Interviewer: The target is the SseB protein N-terminal domain-containing protein from Gimesia panareensis.

Target sequence: MTLNEVLAKYKDSPVGVSIVPMTRALENIEVYIPVLEAPSPETRKVTLKISKDKRGLSWAYFYTDRKEFSSAFPEGSKYVATPFKDAFNIIKSDSTFGGIFINRSPEMMYLIPKEVFDQVSETLDDKK

Starting minibinder: NEDEEEDANLTVEELIDVMMHSPNWRKALYRWYKKHLGDPSDTVTFEVSEDDGGGLLRNAYYVN

Designer: All structures and binding effects discussed here are computed, not measured.

Interviewer: In the first round, what does p.Glu13Gln/p.Arg26Gln/p.Thr45Val do to affinity?

Designer: It reduces predicted affinity, so the starting binder remains the parent sequence. There, helical Glu13 touches target Arg55, helical Arg26 hydrogen-bonds to the backbone of target Lys11, and strand residue Thr45 hydrogen-bonds to target Thr47. Valine lacks threonine's hydroxyl, which may matter, but the variant has no reliable placement to check.

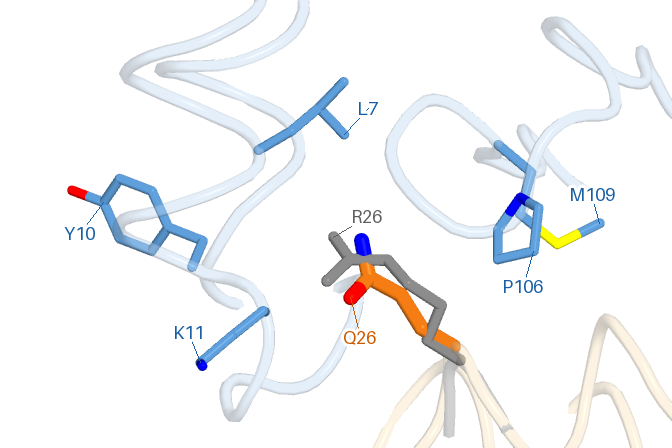
Binder p.Arg26Gln near target Tyr10 and Lys11, with the old side chain gray, the new one orange and target residues blue. Only one of the repeated predictions is pictured each time, with dashes for its possible hydrogen bonds; only those that persist from model to model count as bonds in the text.

Interviewer: Is the p.Asn59Lys variant a stronger binder?

Designer: No, it's predicted to bind about as well, and isn't kept. The binder's loop asparagine hydrogen-bonds to the backbone of target Ala81, while lysine only grazes target Tyr79 and Val80. That bond appears dispensable.

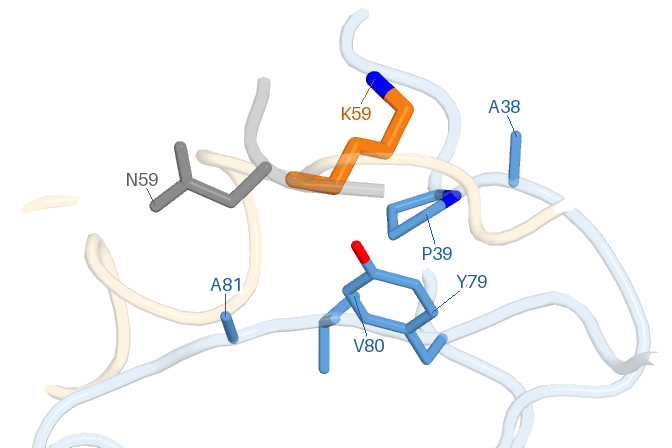
Binder p.Asn59Lys near target Tyr79, Val80 and Ala81.

Interviewer: Can I order p.Val12Lys/p.Leu29Pro/p.Phe46Trp without losing binding?

Designer: No, binding is expected to drop, and the placement becomes uncertain. In the parent sequence, Val12 meets target Asp53 and Arg55, Leu29 meets target Met109 and Leu111, and Phe46 nestles among target Leu48, Ile90 and Phe97. Proline could disrupt the binder's helix, or tryptophan could crowd that hydrophobic patch.

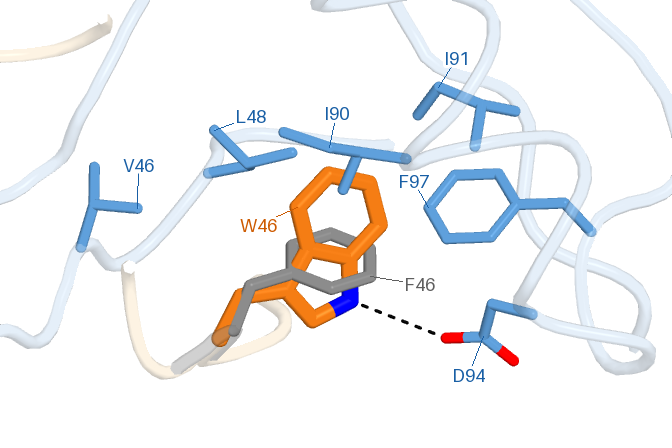
Binder p.Phe46Trp near target Leu48, Ile90 and Phe97.

Interviewer: How does p.Ser22Asp/p.Leu29Ser/p.Tyr62Leu affect affinity?

Designer: Predicted affinity hardly moves, so the parent sequence stays. Binder position 22 skims target Pro14 either way. Ser29 keeps target Leu111 but loses Met109, and Leu62 loosens the tyrosine's contact with target Ser77 and Lys78. A new hydrogen bond from binder Arg26 to the backbone of target Met109 may compensate.

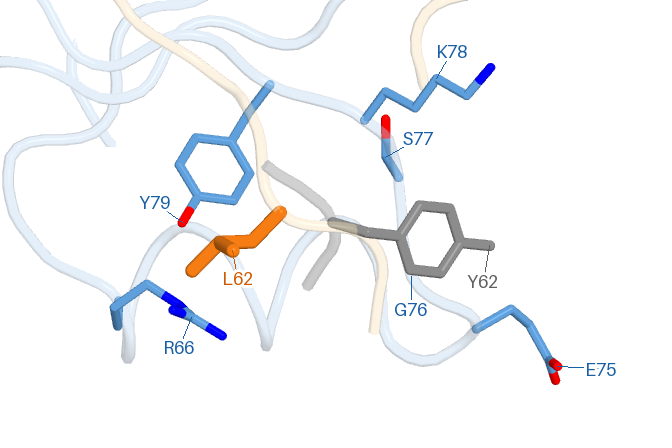
Binder p.Tyr62Leu near target Ser77, Lys78 and Tyr79.

Interviewer: Does p.Ala60Leu bind more tightly?

Designer: No, the prediction is about level, and it isn't adopted. The binder's loop alanine rests against target Ala38 and Pro39, whereas leucine just brushes target Tyr79 and Ala81. Binder Glu50 gains a salt bridge with target Arg44, perhaps offsetting the loss.

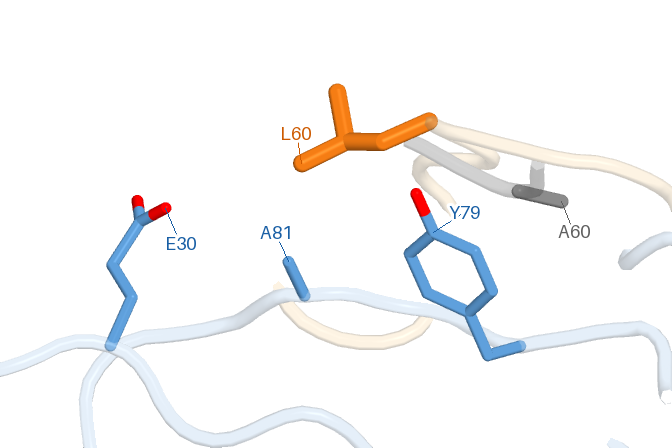
Binder p.Ala60Leu near target Tyr79 and Ala81, with the old binder laid onto the new pose.

Interviewer: Could I order p.Asp39Glu/p.Asp42Arg/p.Val48Ile and keep binding?

Designer: Yes, predicted binding holds steady, though the swaps aren't carried forward. Binder Glu39 loses a backbone hydrogen bond to target Ser51, while Arg42 adds contact with target Lys52 and Ile48 with target Val46 and Ile90. Both strand positions keep their backbone pairing with the target, which may explain the tolerance.

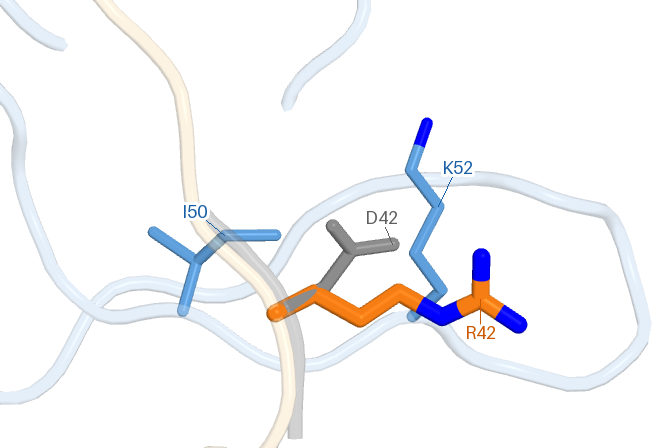
Binder p.Asp42Arg beside target Ile50 and Lys52.

Interviewer: What happens to affinity with p.Tyr33Trp?

Designer: Predicted affinity rises, and this becomes the parent sequence. On the binder's third helix, tyrosine lies against target Tyr61, Phe101 and Met109. Tryptophan keeps the latter two, reaches target Arg104 and hydrogen-bonds to target Tyr61. Its broader ring and indole NH seem to suit a largely hydrophobic site with a polar partner nearby.

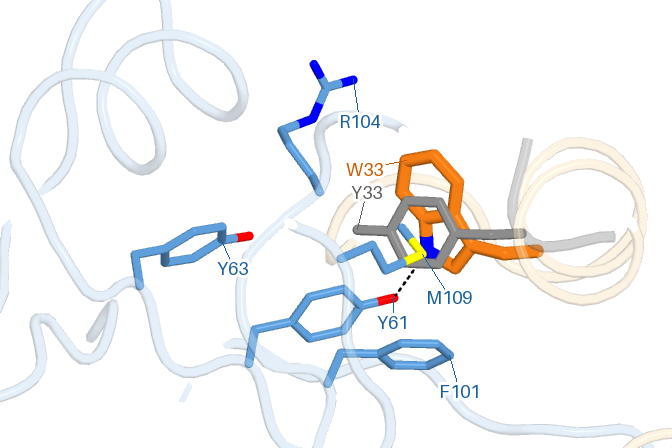
Binder p.Tyr33Trp among target Tyr61, Phe101, Arg104 and Met109.

Interviewer: Is p.Val44Leu/p.Glu50Ala a stronger binder?

Designer: No, it's modelled as comparable, so the parent sequence stands. Like valine, binder Leu44 pairs with the backbone of target Leu48 and touches target Ile50 and Phe97, so the extra carbon seems to add little. Binder position 50 only skims target Arg44 with either residue.

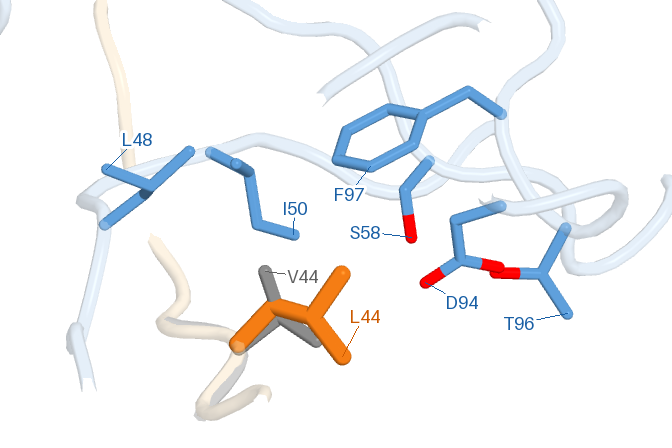
Binder p.Val44Leu near target Leu48, Ile50 and Phe97.

Interviewer: Can I safely order p.Phe46Ser/p.Glu47Arg/p.Ala60Glu?

Designer: No, predicted binding falls sharply, with no dependable docking arrangement. Serine removes the binder's ring from target Leu48, Ile90 and Phe97. Arginine puts a positive charge where binder Glu47 meets target Arg44. Either could hurt, as could charging binder position 60, which previously grazes target Val80 and Ala81.

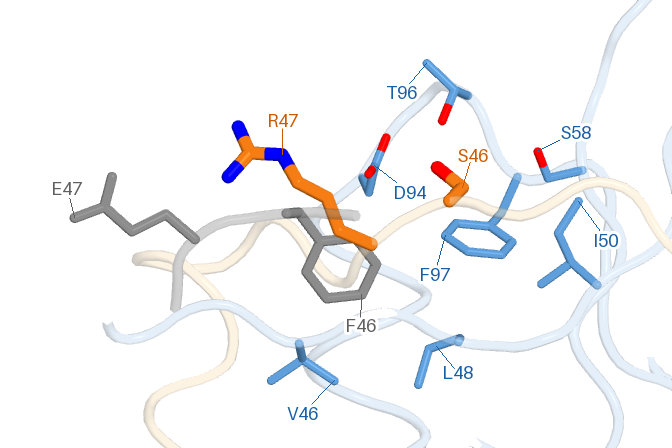
Binder p.Phe46Ser/p.Glu47Arg near target Val46, Leu48 and Phe97, with the variant laid onto the earlier design's pose.

Interviewer: What does p.Met19Ala/p.Val63Ala do to affinity?

Designer: It raises predicted affinity, and both swaps join the parent sequence. Helical Ala19 gives up methionine's side-chain contacts with target Val15 and Leu111 but keeps the backbone bond to Val15. Binder Val63 touches target Lys78, whereas Ala63 meets target Phe69 and Tyr79 and restores backbone pairing with target Ser77. Smaller side chains may let the backbones settle closer, though neither swap is tested alone.

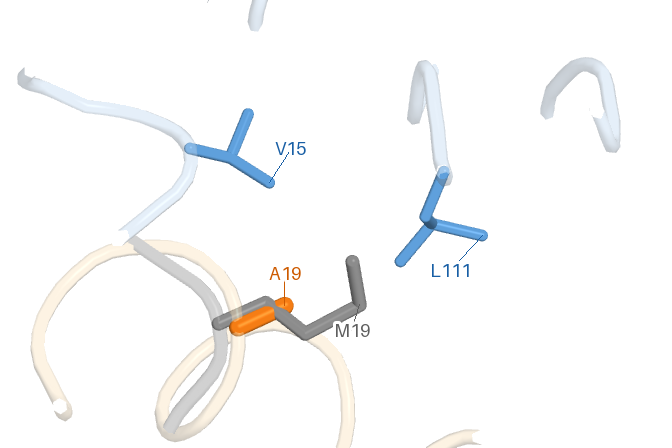
Binder p.Met19Ala beside target Val15 and Leu111.

Interviewer: Does p.His21Tyr/p.Ser22Glu/p.Trp33Phe make a stronger binder?

Designer: No, a weaker one in the prediction, so it's set aside. Binder positions 21 and 22 graze target Pro14 before and after. Phe33 keeps target Phe101 but loses Arg104 and Met109, making the smaller ring the likeliest cause.

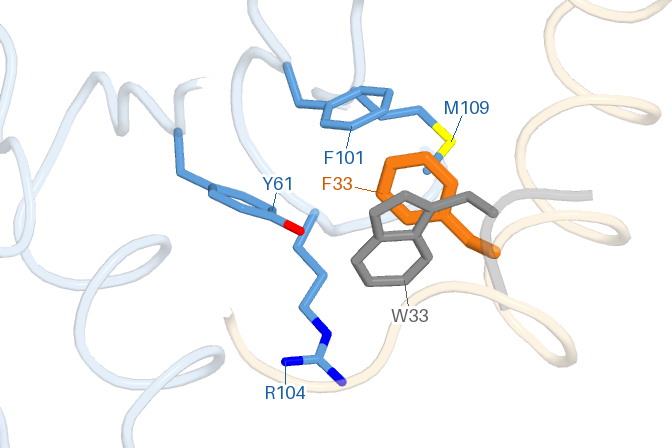
Binder p.Trp33Phe near target Phe101, Arg104 and Met109.

Interviewer: Would binding hold if I order p.Leu37Glu/p.Ala60Leu/p.Ala63Ser?

Designer: No, expect a large drop. Binder Leu37 touches target Ser51, Asp53, Trp59 and Phe101, but glutamate finds no lasting contact, plausibly because its charge suits neither the aromatic rings nor the aspartate. Binder Leu60 adds target Pro39, and Ser63 keeps target Tyr79 but loses Phe69. I suspect Glu37 most, since Leu60 alone is neutral earlier.

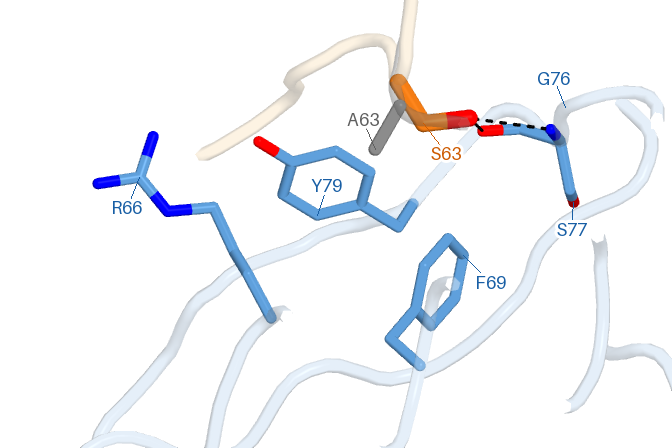
Binder p.Ala63Ser near target Phe69, Ser77 and Tyr79.

Interviewer: How does affinity respond to p.Trp25Met/p.Ser49Trp/p.Leu57Tyr?

Designer: Predicted affinity falls steeply. Binder Met25 still meets target Val15 and Tyr110, but loses tryptophan's contact with target Pro14 and its hydrogen bond to the backbone of target Ser13. That loss may be central, although the binder's loop changes too: position 49 still only brushes target Arg44, and Tyr57 shifts from that arginine to target Pro39.

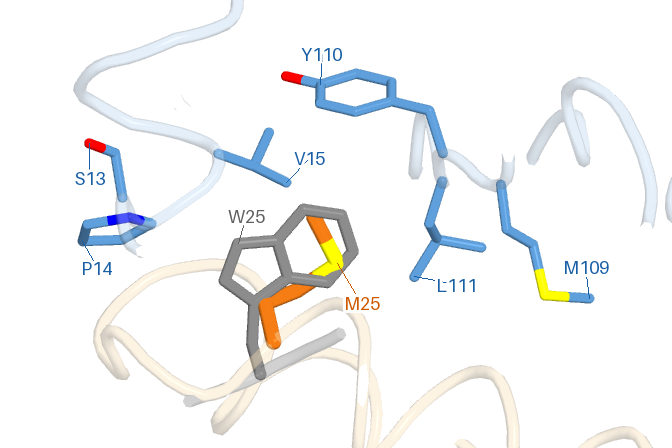
Binder p.Trp25Met near target Ser13, Pro14, Val15 and Tyr110.

Interviewer: Is p.Ser22Ala/p.Leu29Asp/p.Glu50Asp any stronger?

Designer: No, it's predicted to be weaker, and the parent sequence stays. Binder positions 22 and 50 remain marginal contacts. Asp29 loses target Met109 and scarcely reaches Leu111. The earlier Ser29 variant holds level, so charge beside these hydrophobic residues may matter more than reduced size.

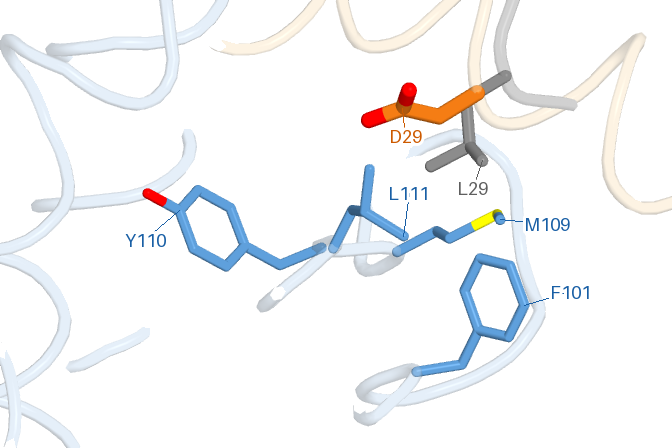
Binder p.Leu29Asp near target Met109 and Leu111.

Interviewer: Can I order p.Ser22Glu/p.His36Gln/p.Thr43Ser without sacrificing binding?

Designer: Yes, predicted binding improves, making this the parent sequence. The swapped sites don't explain why: binder positions 22 and 36 still just skim target Pro14 and Lys54, respectively, and Ser43 loosens threonine's contacts with target Leu36, Thr47 and Lys49. Gains elsewhere may contribute, as binder Ile16 reaches target Trp59, Trp32 reaches target Phe101, and Trp33 regains its hydrogen bond to target Tyr61.

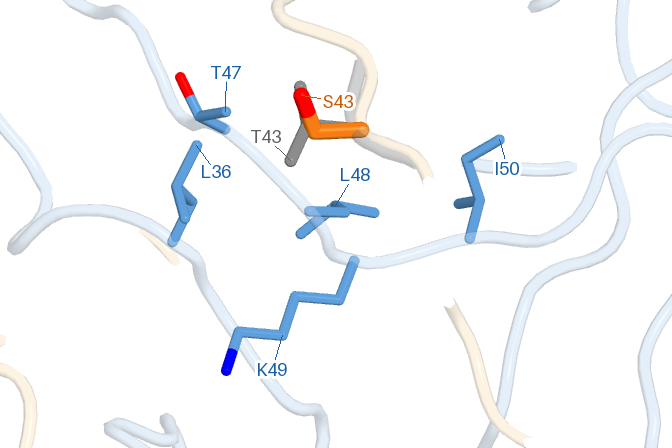
Binder p.Thr43Ser near target Leu36, Thr47 and Lys49.

Interviewer: What's the effect of p.Ile16Thr/p.Asp52Glu on affinity?

Designer: A large predicted reduction. On the binder's second helix, Ile16 spans target Trp59, Pro113 and Glu115, while the smaller, more polar threonine retains only Pro113. Binder Glu52 loses a faint contact with target Ile90. The lost hydrophobic bulk seems the likelier cause, despite a new salt bridge between binder Glu13 and target Arg55.

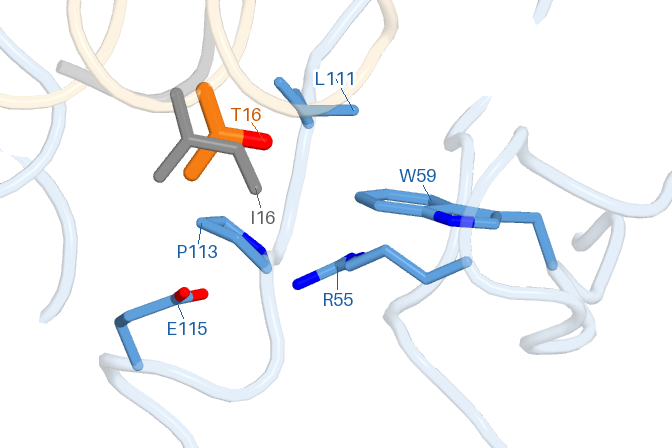
Binder p.Ile16Thr near target Trp59, Pro113 and Glu115.

Interviewer: Is the p.Asp3Glu/p.Glu14Gln/p.Asn59Lys variant a stronger binder?

Designer: Yes, it's predicted to be stronger, and it's kept. Binder positions 3 and 14 make no consistent target contact before or after. Lys59 grazes target Tyr79 and Val80, where asparagine now has no stable contact, but that swap alone is neutral earlier. Binder Val48 and Ser49 gain backbone hydrogen bonds to target Arg44, though the contacts don't reveal which swap is responsible.

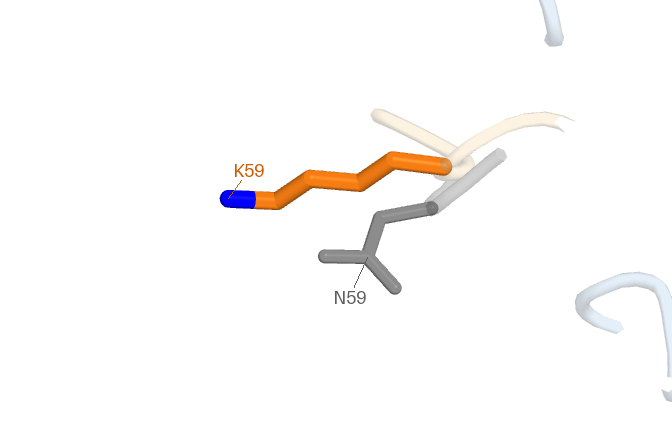
Binder p.Asn59Lys, with no target residue close enough to be drawn.

Interviewer: Which design is best overall?

Designer: That last one, with a confidently modelled interface and far better predicted binding than the start. It carries p.Asp3Glu/p.Glu14Gln/p.Met19Ala/p.Ser22Glu/p.Tyr33Trp/p.His36Gln/p.Thr43Ser/p.Asn59Lys/p.Val63Ala.

Final sequence: NEEEEEDANLTVEQLIDVAMHEPNWRKALYRWWKKQLGDPSDSVTFEVSEDDGGGLLRKAYYAN

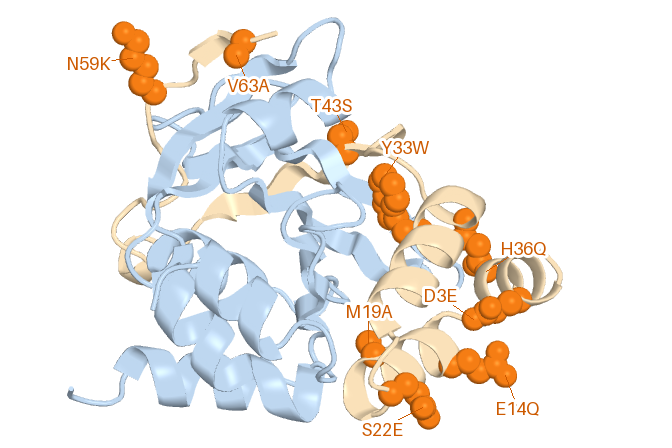
The whole final complex, with the target pale blue, the binder pale orange and side chains that differ from the start as orange spheres.

Interviewer: What does this target want from a binder?

Designer: The predictions favor hydrophobic helix faces combined with strand pairing. The clearest preference is tryptophan at binder position 33, against target Tyr61, Phe101, Arg104 and Met109. Grouped swaps also point to keeping binder Ile16 by target Trp59 and Pro113, Trp25 by target Pro14 and Tyr110, Leu37 by target Phe101, and an uncharged residue at 29 by target Leu111.

The binder's first strand pairs with target Arg44 through Ile50, apparently best with phenylalanine at 46 facing target Leu48, Ile90 and Phe97, while valine or leucine serves at 44. Its second strand pairs with target Ser77 and Tyr79. Alanines at binder positions 19 and 63, where the backbones meet, are favored as a pair.

The predictions argue against shrinking the large hydrophobic anchors, placing acids at binder positions 29 or 37, and probably proline at 29 or a positive charge facing target Arg44. Those warnings all come from combined swaps, so each remains an inference.